# Nanobody substitutions against an Amphi-Trp domain protein

The surface this nanobody covers, on an Amphi-Trp domain-containing protein from Chloroflexota, combines a helical stretch with neighboring β-strands. Aromatic and aliphatic side chains lie there among several lysines.

Target sequence: MSTKSELNLKGKSVKDQLLAVEEILKSITKTNSVEILTNEELLVKYIPPKAIEMKIKIKFKYKDDVWRITLERE

Starting nanobody: QVQLQQSGGGLVQAGGSLRLSCAASGRTFSDHTVGWFRQAPGKEREFVGGIIGSFRLTTYADSVRGRFTISRDDAKATVYLQMNSLKPEDTAVYYCATSPSDDGELNLGGFAIWGQGTQVTVSS

Predicted structure:
Amino acid sequence: MSTKSELNLKGKSVKDQLLAVEEILKSITKTNSVEILTNEELLVKYIPPKAIEMKIKIKFKYKDDVWRITLERE
Amino acid sequence: QVQLQQSGGGLVQAGGSLRLSCAASGRTFSDHTVGWFRQAPGKEREFVGGIIGSFRLTTYADSVRGRFTISRDDAKATVYLQMNSLKPEDTAVYYCATSPSDDGELNLGGFAIWGQGTQVTVSS
């Protein structure tokens, strides 16, 4: 069973966005994926080393001043 | 088929600098994500840093942040890894790799094309 969820972090503080990302990375399983919306470039720099260590695939798209970050376990 | 040619490694004293090159033969890869990895003897290959597709955004592992810089020269179809303030623990074979995706995807499982590897040895 596969699920996909979207989490909009725009408007939250940078600290709260980073905490949310840490929780999301721990929650990714082989059967779910999460799509994050953010306007904070720091998340785009923060996520890749951690996700790669955890065997989580990452896709980035940027449109209309919003980053769309897709995370799913390989 | 695209091939990546690496150059620029060697032996250097601690505190020194080296620049590694990763060139694509016969084509541009300006829209591709390029990652740098390294593998020391007896250790698993680890991510060093990358440049994300057309966004030219760079990311680095904590162990190299502030010392290593990735840049791209589209005219030469080449990505560089500038390594400064080198330490003995940076000794490894360094690999560049590229994703075939055109949408700025950074993915360890999506790196299908790898360079041949370049030895970097940092002596104390």
């Amino acid at each position: 069973m596969s699920t996909k969820s979207e989490l909009n972090l725009k408007g939250k503080s940078v600290k709260d966005q980073l905490l949310a990302v840490e929780e999301i990375l721990k929650s990714i399983t082989k059967t779910n994926s999460v799509e994050i919306l953010t306007n904070e470039e720091l998340l785009v720099k923060y996520i890749p080393p951690k996700a790669i260590e955890m065997k989580i695939k990452i896709k980035f798209k940027y449109k209309d001043d919003v980053w769309r970050i897709t995370l799913e376990r390989e | 088929q695209v091939q990546l040619q690496q150059s620029g490694g060697g032996l250097v004293q601690a505190g020194g600098s080296l620049r590694l090159s990763c060139a694509a033969s016969g084509r541009t890869f300006s829209d591709h994500t390029v990652g740098w990895f390294r593998q020391a003897p007896g250790k698993e290959r680890e991510f060093v840093g990358g440049i994300i597709g057309s966004f030219r955004l760079t990311t680095y592992a904590d162990s190299v942040r502030g010392r290593f810089t990735i840049s791209r020269d589209d005219a030469k179809a080449t990505v560089y890894l500038q390594m400064n303030s080198l330490k003995p623990e940076d000794t490894a074979v360094y690999y560049c790799a590229t994703s075939p995706s055109d949408d700025g995807e950074l993915n360890l499982g999506g790196f299908a094309i790898w360079g041949q590897g370049t030895q970097v040895t940092v002596s104390s």

Numbering is sequential along each chain, without antibody conventions. Initially, the binder's framework F47 rests on target P49 and I52, its CDR2 spans the helical stretch and target F60, Y62 and W67, and its CDR3 meets target K59 and F60.

All structures, and all verdicts on whether binding rises, falls or holds, come from computation rather than measurement. Each design carries substitutions made in the incumbent, the best binder so far, and is compared with it.

## G104P/N107G

What happens when CDR3 gains a rigid proline and loses an asparagine side chain?

Prediction: Binding is expected to stay about the same. P104 forms a backbone hydrogen bond with target F60, which glycine only grazed, while position 107 remains marginal. Binder D62 gains a salt bridge to target K50, but these additions bring no clear advantage, and the starting design stays.

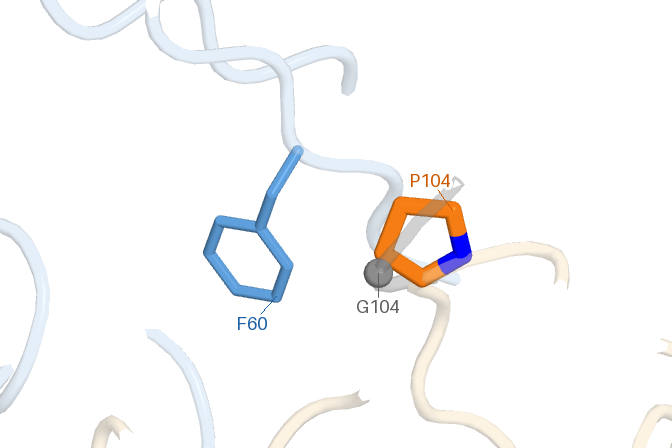
G104P beside target F60, with the old side chain gray, the new one orange and target residues blue. The close-ups each come from a single predicted structure, whose polar contacts are dashed; the discussion ignores those that don't recur across predictions.

## F55W/L57F

How does CDR2 fare with larger side chains at both positions?

Prediction: The design is predicted to bind more weakly. W55 covers target Y62 and W67, as phenylalanine did. F57 keeps target E41, V44 and W67 but loses K45, suggesting that a rigid ring fits the helix less well than leucine.

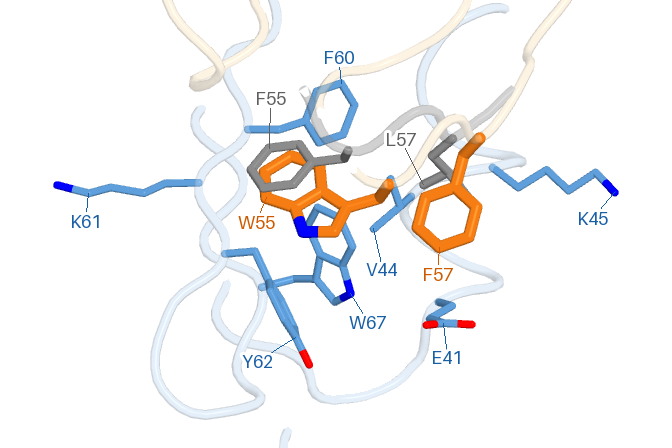
F55W/L57F with target E41, V44, K45, Y62 and W67.

## F55R/G109S

What follows from a positive charge in CDR2 and a hydroxyl in CDR3?

Prediction: The pair is predicted to improve binding and is carried forward. R55 still lies against target Y62 and W67 and adds a salt bridge to E41, plausibly because arginine combines a long nonpolar stem with a charged tip. Where glycine had no stable contact, S109 touches target K57 and hydrogen-bonds to the I58 backbone. Binder E44 also pairs with target K55. Either substitution could be responsible.

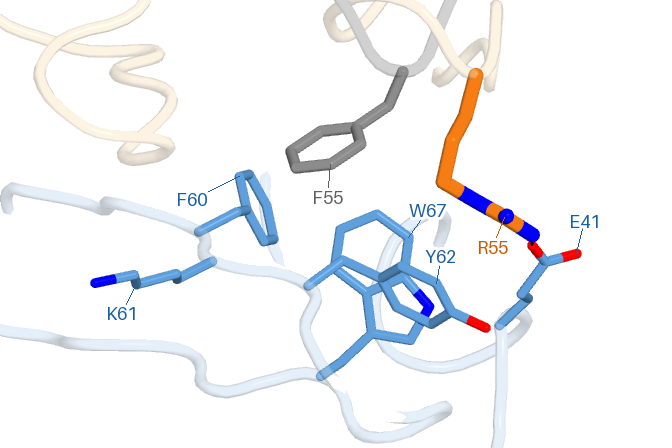
F55R with target E41, Y62 and W67.

## L106Y/N107S

How do tyrosine and serine compare at these adjacent CDR3 positions?

Prediction: This design is predicted to bind more tightly and becomes the incumbent. Position 106 keeps its backbone hydrogen bond with target F60. S107 trades asparagine's packing on target K59 for a hydrogen bond to the I58 backbone, although binder S109 loses its packing on target K57. A small polar side chain may suit the strand's exposed edge.

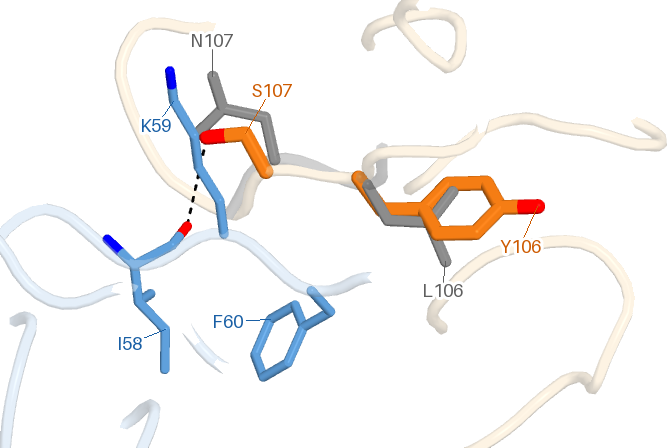
L106Y/N107S beside target I58, K59 and F60.

## Y106F/S107L

What if the same two positions become nonpolar?

Prediction: Weaker binding is predicted. F106 retains the backbone bond to target F60 and packs against that residue, but L107 gives up the hydrogen bond to target I58 and leans on K59. Binder E105 gains contact with target K61, while binder D62 loses target K50. The extra packing apparently fails to replace the polar contacts.

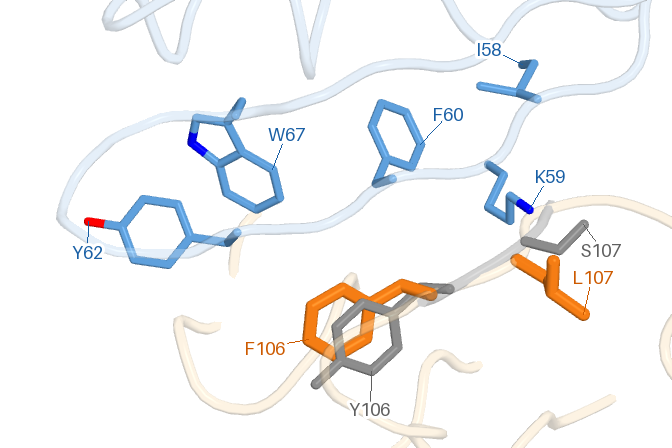
Y106F/S107L with target I58, K59 and F60.

## Y106S/S109D

How does CDR3 respond to losing a ring and gaining an acid?

Prediction: These substitutions are predicted to impair binding. S106 keeps the backbone bond to target F60 and packs there, while D109 only brushes target K57 and I58, forming no salt bridge. Binder I52 gains target W67, but binder L108 loses its backbone bond with target I58, which may loosen the pairing between loop and strand.

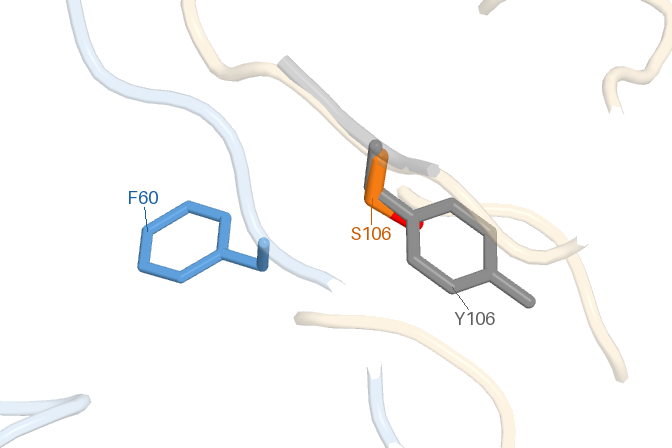
Y106S beside target F60.

## L57Q/D103Y

What comes of an amide in CDR2 and an aromatic ring in CDR3?

Prediction: The design is expected to bind more weakly. Q57 hydrogen-bonds to target E41 but loses leucine's contact with K45. Y103 scarcely reaches target K61, to which the aspartate's backbone was bonded, and the salt bridge from binder D62 to target K50 disappears. One new hydrogen bond seems insufficient compensation.

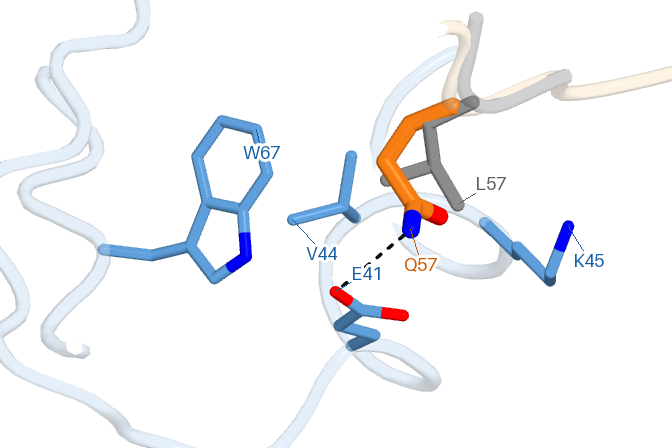
L57Q among target E41, V44, K45 and W67.

## T59K/E105G

What is the effect of adding a lysine to CDR2 and removing a glutamate from CDR3?

Prediction: Binding is predicted to be much weaker, and no reliable complex emerges. In the incumbent, T59 hydrogen-bonds to the backbone of target K45 and touches P48, while E105 lies along target K59. Losing both, and becoming more positive opposite a lysine-rich surface, may explain the result.

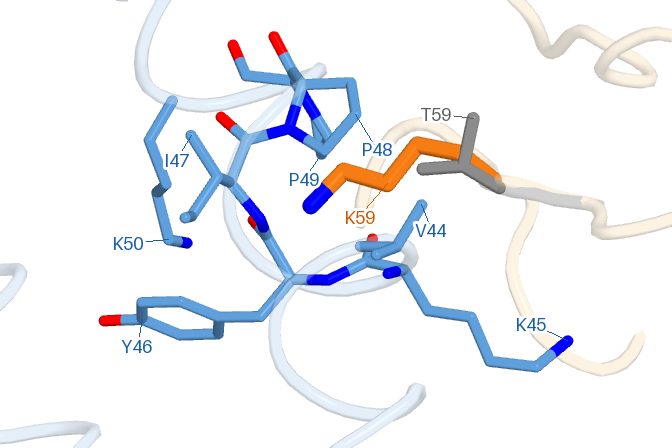
T59K near target K45 and P48, with the variant laid onto the earlier design's pose.

## E105D/S109G

What happens when two CDR3 side chains are shortened?

Prediction: The pair is predicted to impair binding severely. D105 keeps the charge but loses glutamate's packing on target K59, so reach may matter. G109 loses serine's already faint contacts, and binder D103 no longer hydrogen-bonds to target K61.

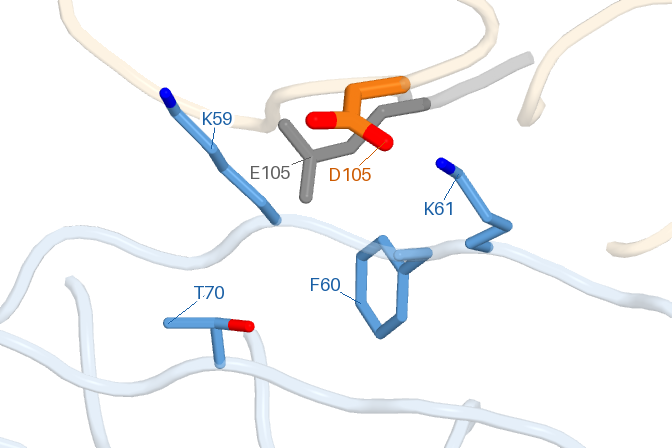
E105D near target K59, F60 and K61.

## G104P/L108F

How does proline at 104 fare alongside phenylalanine at 108?

Prediction: This combination is predicted to bind more weakly. P104 makes no lasting contact. F108 adds target I52 to leucine's partners, P48 and F60, but loses the backbone bond with I58. Binder D103 also loses its bond to target K61. Backbone alignment may matter more than added packing.

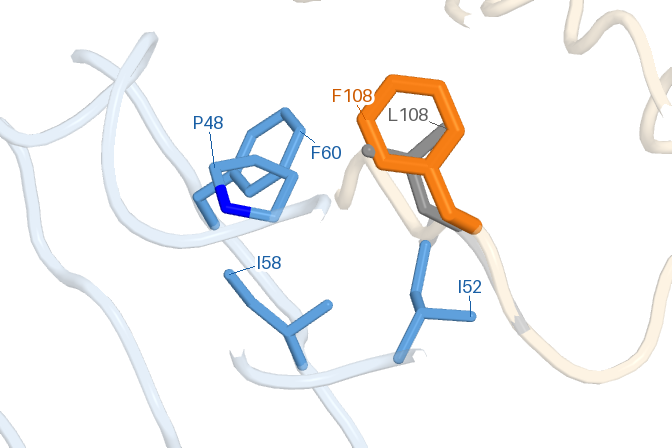
L108F among target P48, I52, I58 and F60.

## D103E/S107I

What do a longer acid and a branched hydrocarbon do in CDR3?

Prediction: They are predicted to impair binding. E103 loses the hydrogen bond to target K61, and I107 exchanges serine's bond to target I58 for packing on K59. Binder E105 moves from target K59 to K61. As with leucine, a bulky nonpolar residue at 107 may displace its neighbors.

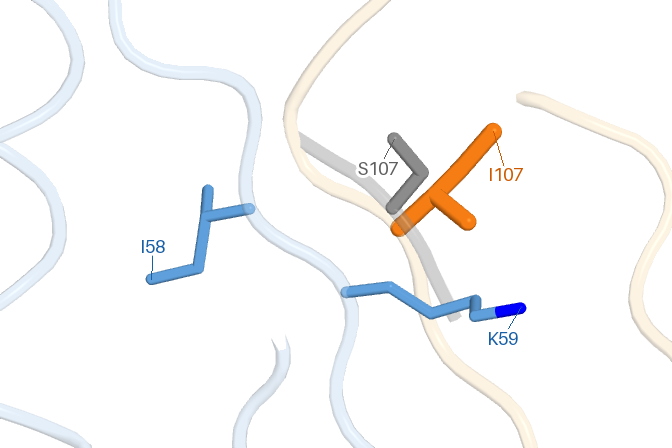
S107I beside target I58 and K59.

## R55K/T59E

How does CDR2 fare with a different base and a new acid?

Prediction: Far weaker binding is predicted, with no dependable pose. The substitutions remove the arginine that pairs with target E41 and the threonine that bonds to the target K45 backbone. Glutamate may fit poorly against that backbone, though without a pose the cause remains uncertain.

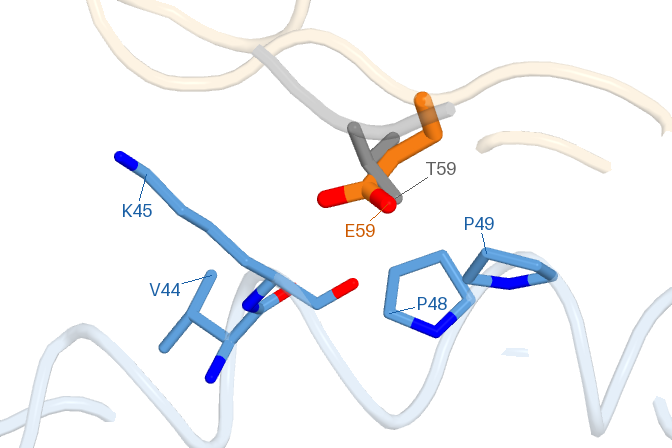
T59E near target V44, K45, P48 and P49.

## T59V/G104E

What if CDR2's threonine becomes the similarly shaped valine and a CDR3 glycine becomes glutamate?

Prediction: The design is predicted to bind much more weakly. V59 preserves packing on target K45 and P48 but has no hydroxyl for the hydrogen bond. E104 only skims target F60 through K63, while binder D103 and L108 lose their bonds to target K61 and I58. Both loops thus lose polar contacts.

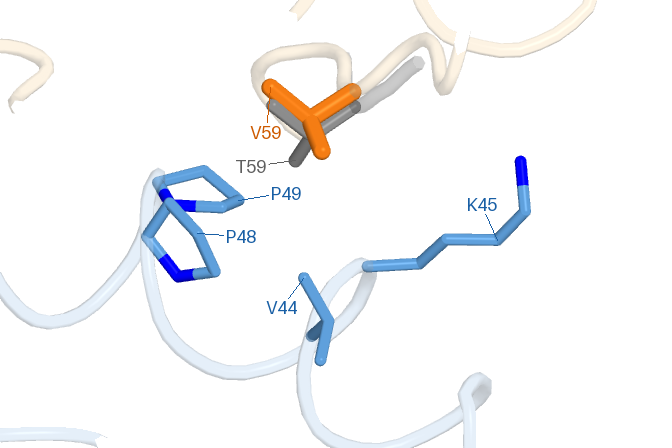
T59V with target V44, K45, P48 and P49.

## I52P/Y106F

What follows from a proline in CDR2 and one less hydroxyl in CDR3?

Prediction: The pair is predicted to impair binding greatly, and the binder cannot be placed with confidence. Both original residues meet target F60, I52 by packing and Y106 through its backbone. Proline might distort CDR2, but F106 also appeared in an earlier unfavorable design, so the cause is unresolved.

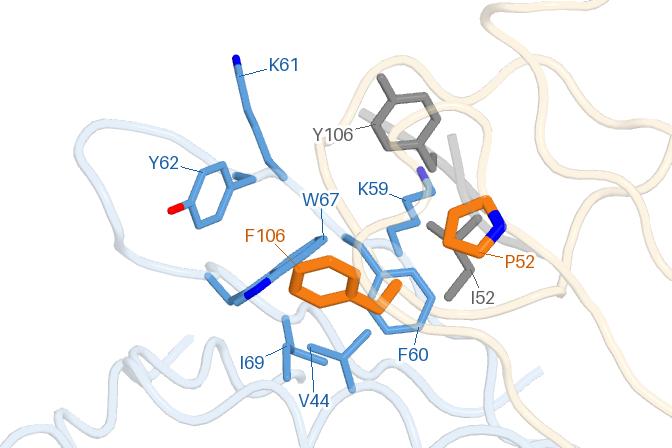
I52P/Y106F near target F60 and W67, with the variant laid onto the earlier design's pose.

## D31T/S109G

How does a neutral CDR1 residue combine with a return to glycine in CDR3?

Prediction: Binding is predicted to weaken. Position 31 has no persistent target contact either way, and G109 loses light contacts with target K57, I58 and E74. Binder D62 and D103 lose their links to target K50 and K61. The local contacts explain little, so the effect may be indirect.

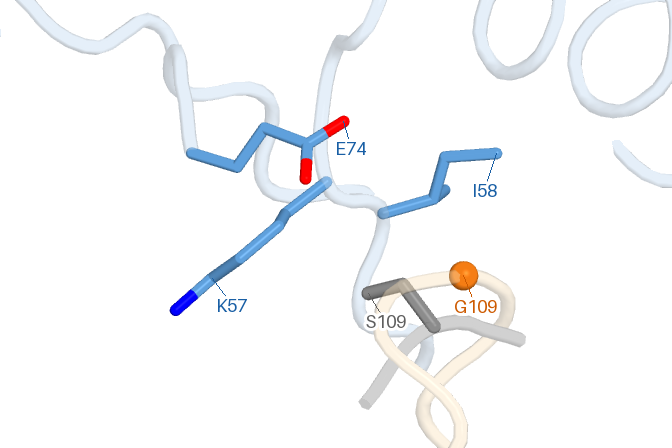
S109G near target K57, I58 and E74.

## L57Q/E105Q

What happens with glutamine in both CDR2 and CDR3?

Prediction: This design is predicted to bind far more weakly and yields no trustworthy pose. It replaces the leucine nestled among target E41, V44, K45 and W67 and neutralizes the glutamate beside target K59. Reduced hydrophobic packing and charge attraction could both contribute.

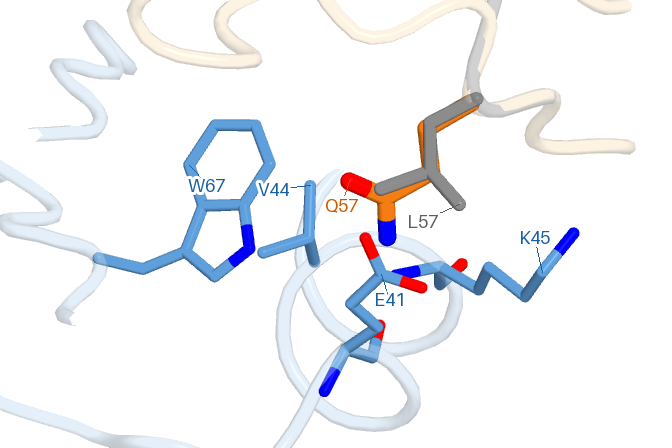
L57Q near target E41, V44, K45 and W67, with the variant laid onto the earlier design's pose.

## F29L/I52W

What comes of a smaller side chain in CDR1 and a larger one in CDR2?

Prediction: The design is predicted to bind more tightly and takes over as incumbent. Position 29 stays off the interface, while W52's broad ring reaches target W67 as well as F60. Binder R55 leaves target Y62 and W67 but keeps its salt bridge.

CDR3 also shifts. Binder G104 now makes the backbone bond with target F60, binder Y106 bonds with target I58 and reaches P48, and binder D103 forms a salt bridge with target K61. Tryptophan is the likelier cause, though it is not tested alone.

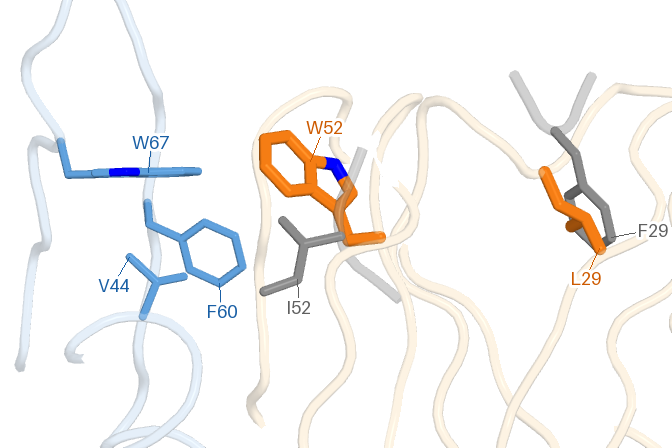
F29L/I52W, with target V44, F60 and W67.

## D103N/Y106T

How does CDR3 fare with a neutral amide and a small hydroxyl side chain?

Prediction: Much weaker binding is predicted. N103 loses the salt bridge to target K61. T106 gives up tyrosine's packing on target P48, I52, I58 and F60, and its backbone bond returns to F60. Binder W52 loses target W67, and binder L57 loses target V44 and K45. The tyrosine ring may help hold the shifted arrangement.

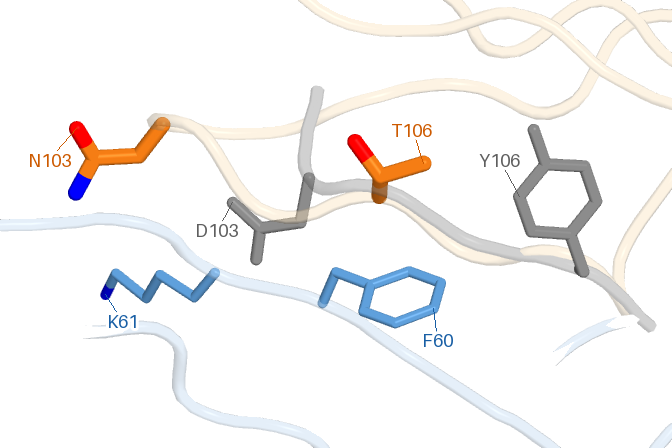
D103N/Y106T beside target F60 and K61, with the old binder laid onto the new pose.

## L57Y/L108F

What if a leucine in each of CDR2 and CDR3 becomes aromatic?

Prediction: The substitutions are predicted to impair binding. Y57 keeps target E41 and W67 but loses V44 and K45, and binder R55's salt bridge disappears. F108 moves from target K55 to I52 while retaining its backbone's bond to E74. Again, a ring at 57 seems to fit the helix poorly.

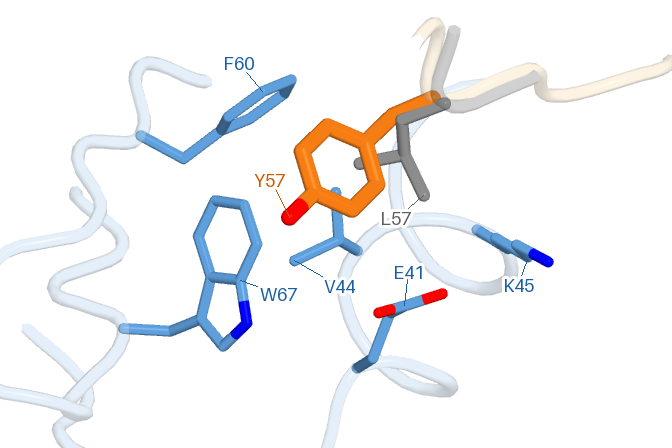
L57Y among target E41, V44, K45 and W67.

## What this target wants from a binder

The best design carries F29L/I52W/F55R/L106Y/N107S/G109S and is predicted to bind far more tightly than the starting nanobody.

Final sequence: QVQLQQSGGGLVQAGGSLRLSCAASGRTLSDHTVGWFRQAPGKEREFVGGIWGSRRLTTYADSVRGRFTISRDDAKATVYLQMNSLKPEDTAVYYCATSPSDDGEYSLSGFAIWGQGTQVTVSS

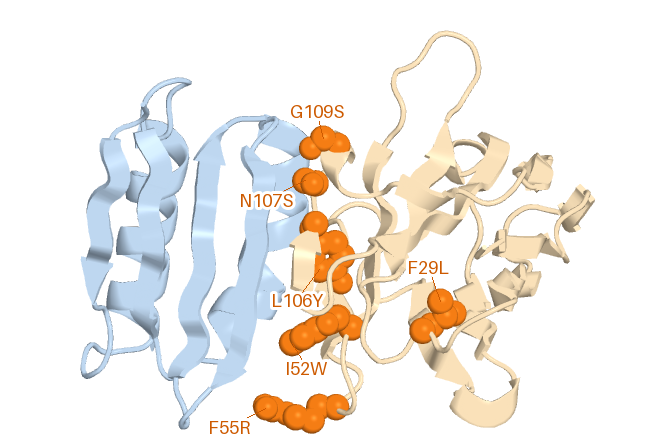
The final complex, with the target pale blue, the binder pale orange and side chains that differ from the start as orange spheres.

Because substitutions come in pairs, individual preferences are inferences. The predictions favor aromatic cover of the target's hydrophobic patch: binder W52 on target F60 and W67, binder Y106 among target P48, I52, I58 and F60, and binder F47 on target P49 and I52. Along the helix, they favor arginine at binder position 55 for target E41, leucine at 57 for target V44 and K45, and threonine at 59 for the target K45 backbone.

In CDR3, they favor backbone pairing with the target strand through G104 and Y106, acidic D103 and E105 facing target K61 and K59, and small serines at 107 and 109, beside target K57 and E74 respectively. They disfavor replacing binder T59, putting rings or glutamine at 57, bulky nonpolar residues at 107 or phenylalanine at 108, and gaining packing at the expense of hydrogen bonds to the target's backbone.